Side-chain changes in a minibinder against a Sporolactobacillus pRiA4b Orf3-like protein

Target, a plasmid pRiA4b Orf3-like domain-containing protein from Sporolactobacillus: MIYQLKIVLKEYDQLLWIRLQLDETVTFATLYDAICYAFDLSAQGAHHFVLSPADAPDRSLLQCEHQCRFSDCFSNSRGLMGRLFYQDTLQTMKFNLFVEQIIPPQKGIKYPMCTTVSKHLGSYIAYHKPWVYDPYEKDLVQVDEPIRSRSELTASINAHLHEDGLNPFLDL

Starting binder, 73 residues: MTALEELLVELQEYRKTIPGEDANEFARSAFRAVLTPFPDEDDDENDPELVEKARQQLEAKIAEYKAKRAAQQ

Here is the predicted structure of the unmutated complex.
């Protein structure tokens, strides 16, 4: 079965999100890597998942992400599957993970797959990180990144998900 | 480009005048405020009433930052 997830950055209500279709082999480590790539976050940020309803806090200590398939921890129902809590030196972020539907695999589709992203995710990515250290200037410099369309960003995420290389977060 | 998208460009241009980490905080807060009148992806991004609300939100965030800057000396 294929699980269609909507991953929503909670700080912006329902305005910033990605939609993924995941096969049953996808681990939480793969899911985290996809989220970090899509939202332009450091994968080295501190994080943890809290699974199915928030009133089960002892499930917030999911420590074996590389061995845990999301499908093994899922109750097989639509709705809020869990939350991802993320923190780095710049920001704290919370993501809601919603199961929108469960469907059979479609012929000719390579999973996992990003189907689309929210309308303004490209603007968000371009605007939220304006200052980066430049070793040649020995100072912070402003970054002026181009705004990617929904289709360009979706294609970029899928290229990332389908890389045939050693990704430390996917191999660990 | 839609009228909302033009407003988001105005947001980006203003944040470039803000030094350091204040620019990051402004961008996050203003981006949220400008998108608030458009909660549905089907909303018309050229709707003059919605765009005017979004412009008022951006102006409010700019004023808030100027007040913060003035309070710091």

The site on the target includes a helical stretch rich in aromatic rings (H120, Y124, Y127), followed by H128, P130 and W131. A target loop contributes E11, Y12, D13 and L15, while K119, D144 and R150 supply further charges. The binder meets this surface with two helices and a loop.

All structures and binding outcomes here are computed, not measured. Each trial mutates the best binder so far, called the reference, and is compared with it.

Trial 1. If we swap in A to F at position 27 and R to K at position 32, both in helix 2, does the binder hold the target any differently? Result: Yes, it is predicted to hold on far better. A27 hardly reaches target Y127, whereas F27 lies against target Y124, Y127 and H128, plausibly filling space among their rings. K32 retains arginine's contacts with target E11 and Y12 and adds a salt bridge to D13. Either mutation may contribute, and both enter the reference.

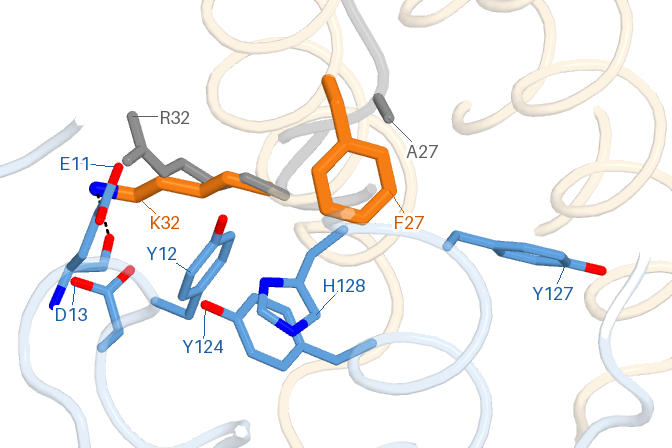
A to F at 27 and R to K at 32 near target E11, Y12, D13, Y124, Y127 and H128, with old side chains gray, new ones orange and target residues blue. Each close-up shows one of several predicted models, with close polar atoms joined by dashes; the text goes by what most predictions agree on, which may be fewer bonds.

Trial 2. E to V at position 21 and F to L at position 27: keep or toss, binding-wise? Result: Either, as predicted binding is about the same. Position 21, in helix 2, makes no lasting target contact in either form. L27 loses target Y124 but still meets Y127 and H128, suggesting that a branched hydrophobic side chain can stand in for the ring. The reference stays.

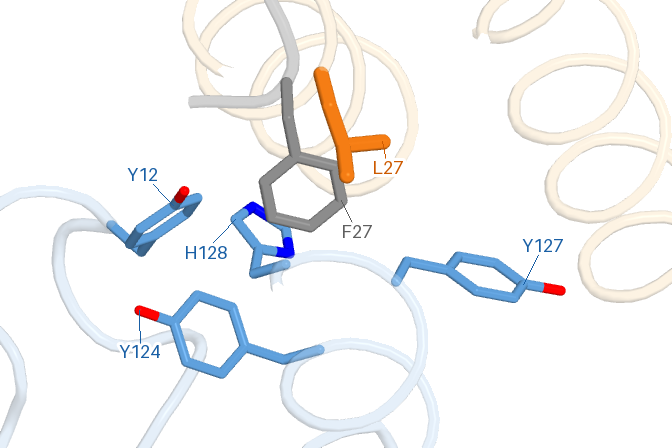
F to L at 27, with target Y124, Y127 and H128.

Trial 3. Do F to M at position 27 and R to K at position 28 compromise binding relative to the reference? Result: Yes, predicted binding suffers greatly. M27 only grazes target Y127, giving up the ring's broad packing, while its helix neighbor K28 settles against target E11. Flexible methionine may fill the aromatic patch poorly, though the lysine could share the blame. Neither is kept.

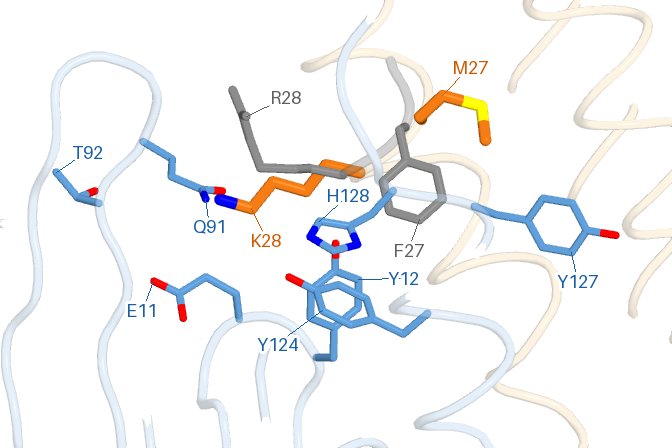
F to M at 27 and R to K at 28, with target E11, Y124, Y127 and H128.

Trial 4. Are G to P at position 20 and L to A at position 35, both in helix 2, predicted to strengthen or weaken binding? Result: They are predicted to strengthen it. P20 rests on target W131, where glycine has no steady contact, and proline's ring generally suits a tryptophan face. A35 still meets target L15 and H120, and binder F31 and F38 gain contacts with that histidine. The two effects cannot be separated, and both mutations are carried forward.

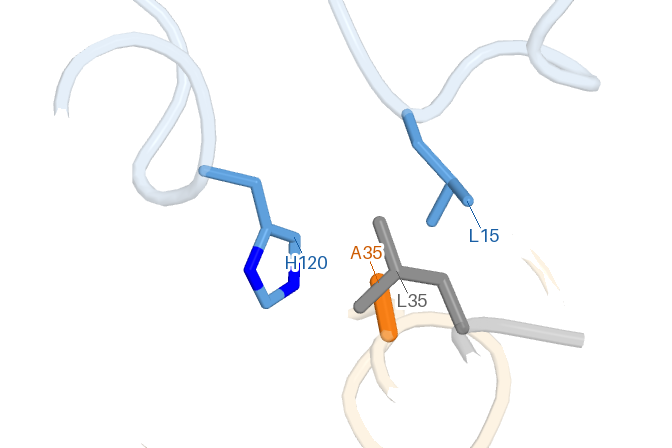
L to A at 35, with target L15 and H120.

Trial 5. In which direction do R to M at position 28 and A to L at position 35 shift affinity? Result: Downward; predicted affinity drops. Both positions keep their target partners, E11 and Y12 for 28 and L15 and H120 for 35, so their own contacts do not explain it. Binder F31 and F38 lose target H120, hinting at a shifted fit. The reference stands.

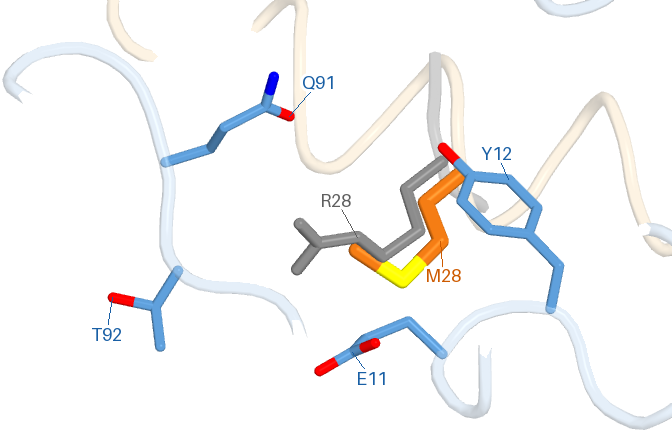
R to M at 28, with target E11, Y12 and Q91.

Trial 6. With Q to S at position 12 and R to Y at position 15, both in helix 1, does the binder hold on any differently? Result: Not really; the modelled hold is much as before. S12 touches target Y127 just as glutamine does. Y15 gives up arginine's hydrogen bond to the backbone of target Y127 but adds packing on H128 and W131, possibly an even trade. Neither is adopted.

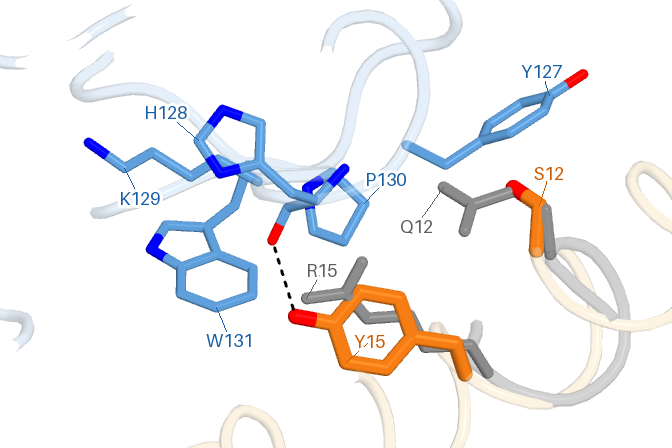
Q to S at 12 and R to Y at 15, with target Y127, H128, P130 and W131.

Trial 7. F to M at position 31 and E to L at position 41: keep or toss? Result: Either; computed binding is essentially unaffected. In helix 2, M31 preserves the ring's contacts with target Y12, H120, S123 and Y124, though not L16. In the loop, L41 exchanges a salt bridge to target R150 for packing on W17, S118, K119 and R150. Gains may offset losses, and the reference is unchanged.

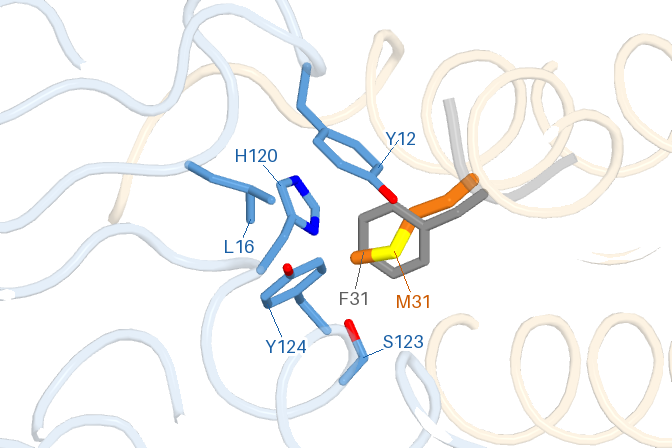
F to M at 31, with target Y12, L16, H120, S123 and Y124.

Trial 8. Do F to A at position 27 and F to L at position 38 compromise binding? Result: Yes, severely, by prediction. A27 touches target P130 but leaves Y124, Y127 and H128. In the binder's loop, L38 keeps a backbone hydrogen bond to target H120, which needs no particular side chain. The missing ring at 27 is therefore the likelier cause, and both mutations are dropped.

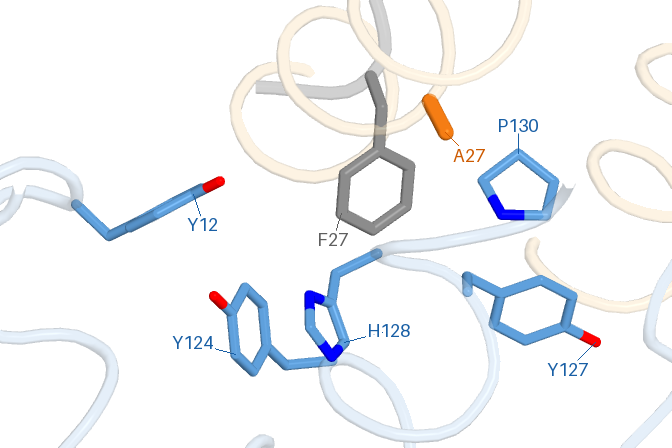
F to A at 27, with target Y124, Y127, H128 and P130.

Trial 9. Are K to T at position 16 and F to L at position 31 expected to strengthen or weaken binding? Result: They are expected to weaken it greatly. In helix 1, T16 stays against target Q142 but has no charge to pair with D144. L31 retains target Y12 and Y124 while losing L16, H120 and S123, perhaps for lack of reach. Either loss could matter, and the reference stays.

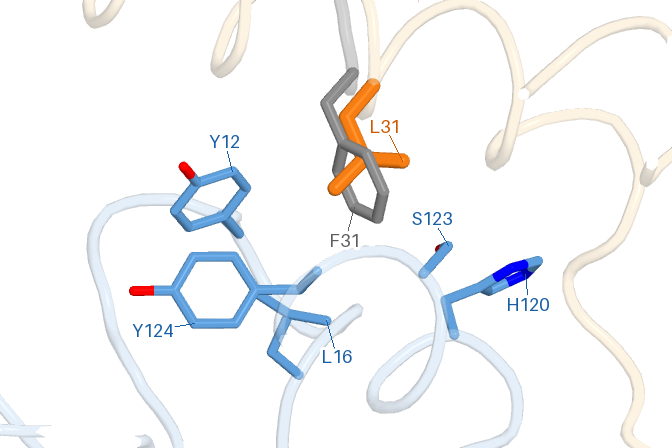
F to L at 31, with target Y12, L16, H120, S123 and Y124.

Trial 10. Which way do V to I at position 9 and R to E at position 15 move affinity? Result: Neither way; predicted affinity is about unchanged. Position 9, in helix 1, only brushes target Y127 in both forms. E15 stays on target P130 without arginine's hydrogen bonds to the Y127 and H128 backbone, so those bonds appear dispensable. Neither mutation is retained.

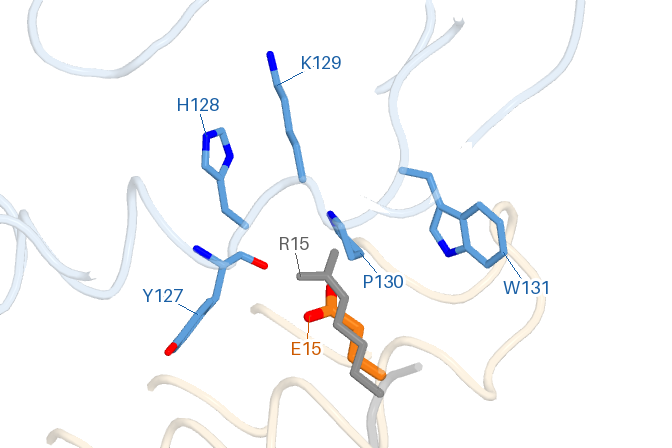
R to E at 15, with target Y127, H128 and P130.

Trial 11. If we swap in F to S at position 31 and E to M at position 41, does the hold change? Result: Yes, the predicted hold is far weaker. The variant cannot be placed reliably on the target, so its contacts are unknown. Small, polar serine is unlikely to replace a ring lodged among target Y12, H120 and Y124, and methionine cannot form glutamate's salt bridge to target R150. Both are discarded.

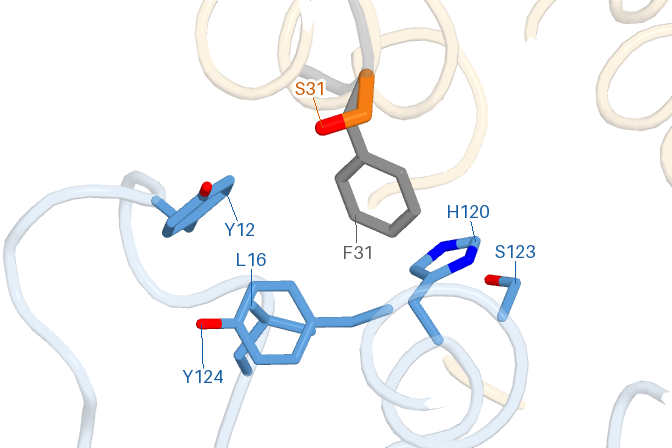
F to S at 31, laid onto the reference's pose, with target Y12, H120 and Y124.

Trial 12. R to V at position 15 and D to A at position 43: keep or toss? Result: Keep; predicted binding improves. V15 sheds arginine's hydrogen bonds and merely skims target P130 and W131, while A43, in the loop, loses a backbone hydrogen bond to target K119. These losses do not explain the gain. It may be indirect, since binder D40 now engages target W17 and the backbone of binder A35 bonds to target H120. Both mutations join the reference.

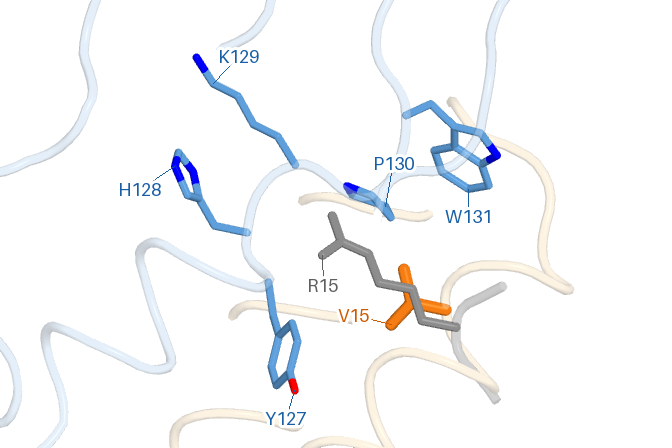
R to V at 15, with target Y127, H128, P130 and W131.

Trial 13. Do R to Y at position 28 and K to F at position 32 compromise binding? Result: Yes, modelled binding is far worse. Y28 leaves target E11 and Y12 for L9, K10, M93 and Y124. F32 finds new packing too, but loses target Y12 and the hydrogen bond to the E11 backbone. Two bulky rings may disturb the fit along this target loop. The reference stands.

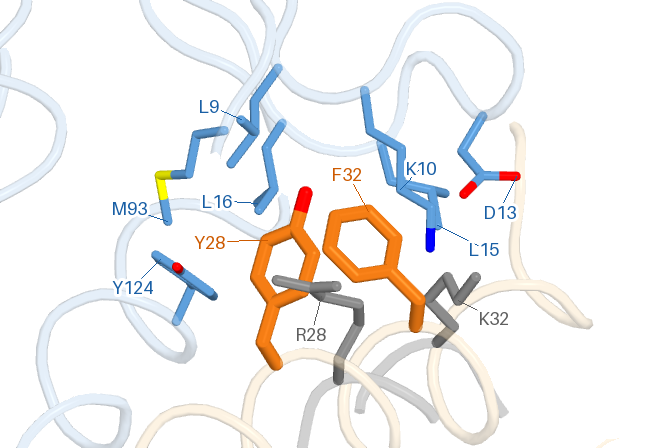
R to Y at 28 and K to F at 32, with target L9, K10, D13, L15, M93 and Y124.

Trial 14. Are K to R at position 16 and F to N at position 27 predicted to strengthen or weaken binding? Result: They are predicted to weaken it. R16 reproduces lysine's contact with target Q142 and salt bridge to D144. N27 replaces aromatic packing with a hydrogen bond to the backbone of target Y127, probably a poor exchange among these rings. Neither is kept.

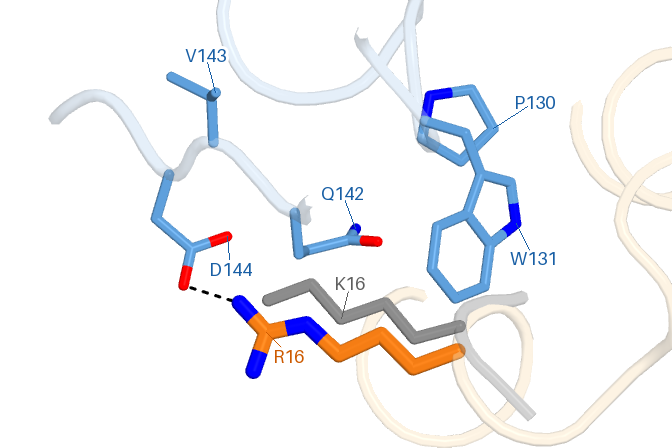
K to R at 16, with target Q142 and D144.

Trial 15. In which direction do R to H at position 28 and A to L at position 35 shift affinity? Result: Neither; computed affinity stays about level. H28 gains hydrogen bonds to target Y12 and Q91, while L35 loses target L15 and the backbone bond to H120. Since L35 also appears in the weaker variant of trial 5, histidine may offset a cost, or leucine may cost little. The reference is unchanged.

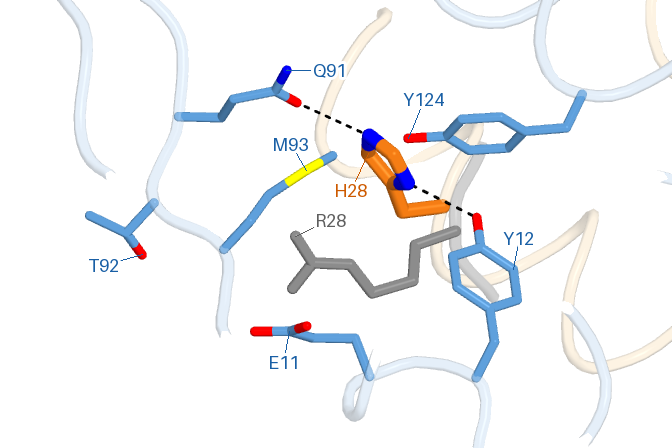
R to H at 28, with target Y12, Q91 and Y124.

Trial 16. With K to L at position 32 and T to I at position 36, does the binder hold on differently? Result: Yes, its predicted hold loosens. L32 keeps target Y12 but loses L15 and the hydrogen bond to the E11 backbone. Farther along helix 2, I36 scarcely reaches the target, much like threonine. Removing the hydrogen bond donor at 32 is a plausible cause, and both are dropped.

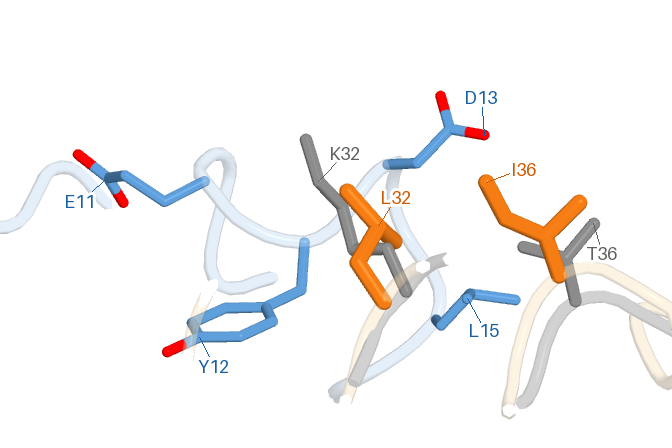
K to L at 32 and T to I at 36, with target E11, Y12, D13 and L15.

Trial 17. V to F at position 9 and P to Q at position 39: keep or toss? Result: Toss; predicted binding worsens. Both positions make only glancing contact before and after, which offers no direct explanation. Losing proline may loosen the binder's loop, and binder F31 and A35 each lose an interaction with target H120. The reference stays.

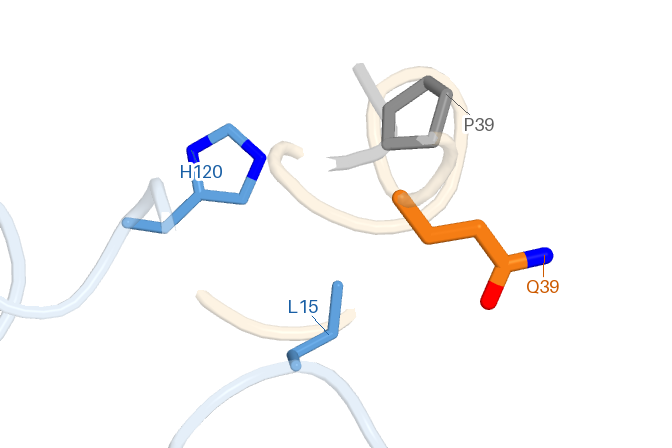
P to Q at 39, with target L15 and H120.

Trial 18. Do Q to L at position 12 and F to Q at position 27 compromise binding? Result: Yes, predicted binding falls sharply. No trustworthy arrangement of the complex emerges, so new contacts cannot be read. Both original residues lean on target Y127. Polar glutamine at 27 probably suits that patch badly, although L12 may contribute. Neither is adopted.

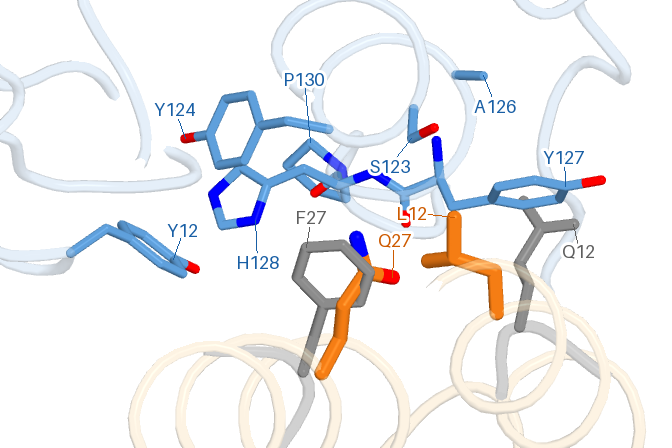
Q to L at 12 and F to Q at 27, with target Y124, Y127 and H128.

The best design is that of trial 12, predicted to bind far better than the start. It carries V15, P20, F27, K32, A35 and A43.

Final sequence: MTALEELLVELQEYVKTIPPEDANEFFRSAFKAVATPFPDEDADENDPELVEKARQQLEAKIAEYKAKRAAQQ

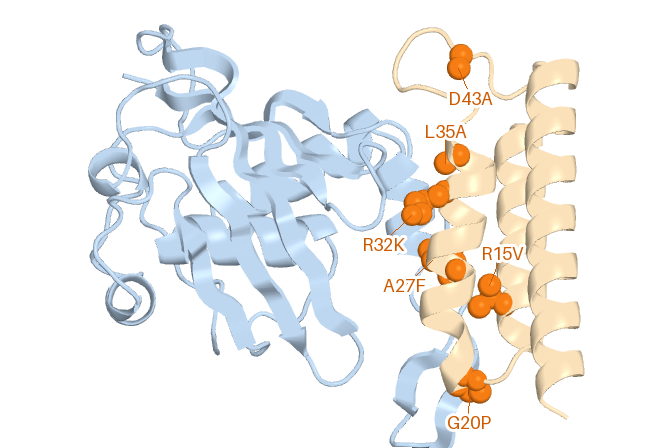
The final complex, with the target pale blue, the binder pale orange and side chains that differ from the start as orange spheres.

The predictions favor an interface built on large hydrophobic side chains at binder positions 27 and 31, although paired mutations make each assignment an inference. Phenylalanine suits both, facing target Y124, Y127 and H128 from 27, and target Y12, H120, S123 and Y124 from 31. Shape seems to matter: leucine appears tolerated at 27 and methionine at 31, while the opposite choices occur in much poorer variants. Small or polar residues are disfavored at both.

Around this core, the predictions favor lysine at binder position 32 for the target's E11 backbone, a positive charge at binder position 16 for target D144, and binder P20 together with A35, against target W131 and H120 respectively. Binder position 15 accepts varied chemistry, with valine doing best alongside A43, and position 28 appears to take arginine or histidine. The predictions argue against placing large aromatic rings at both 28 and 32, making 32 hydrophobic and, less certainly, replacing the binder's P39.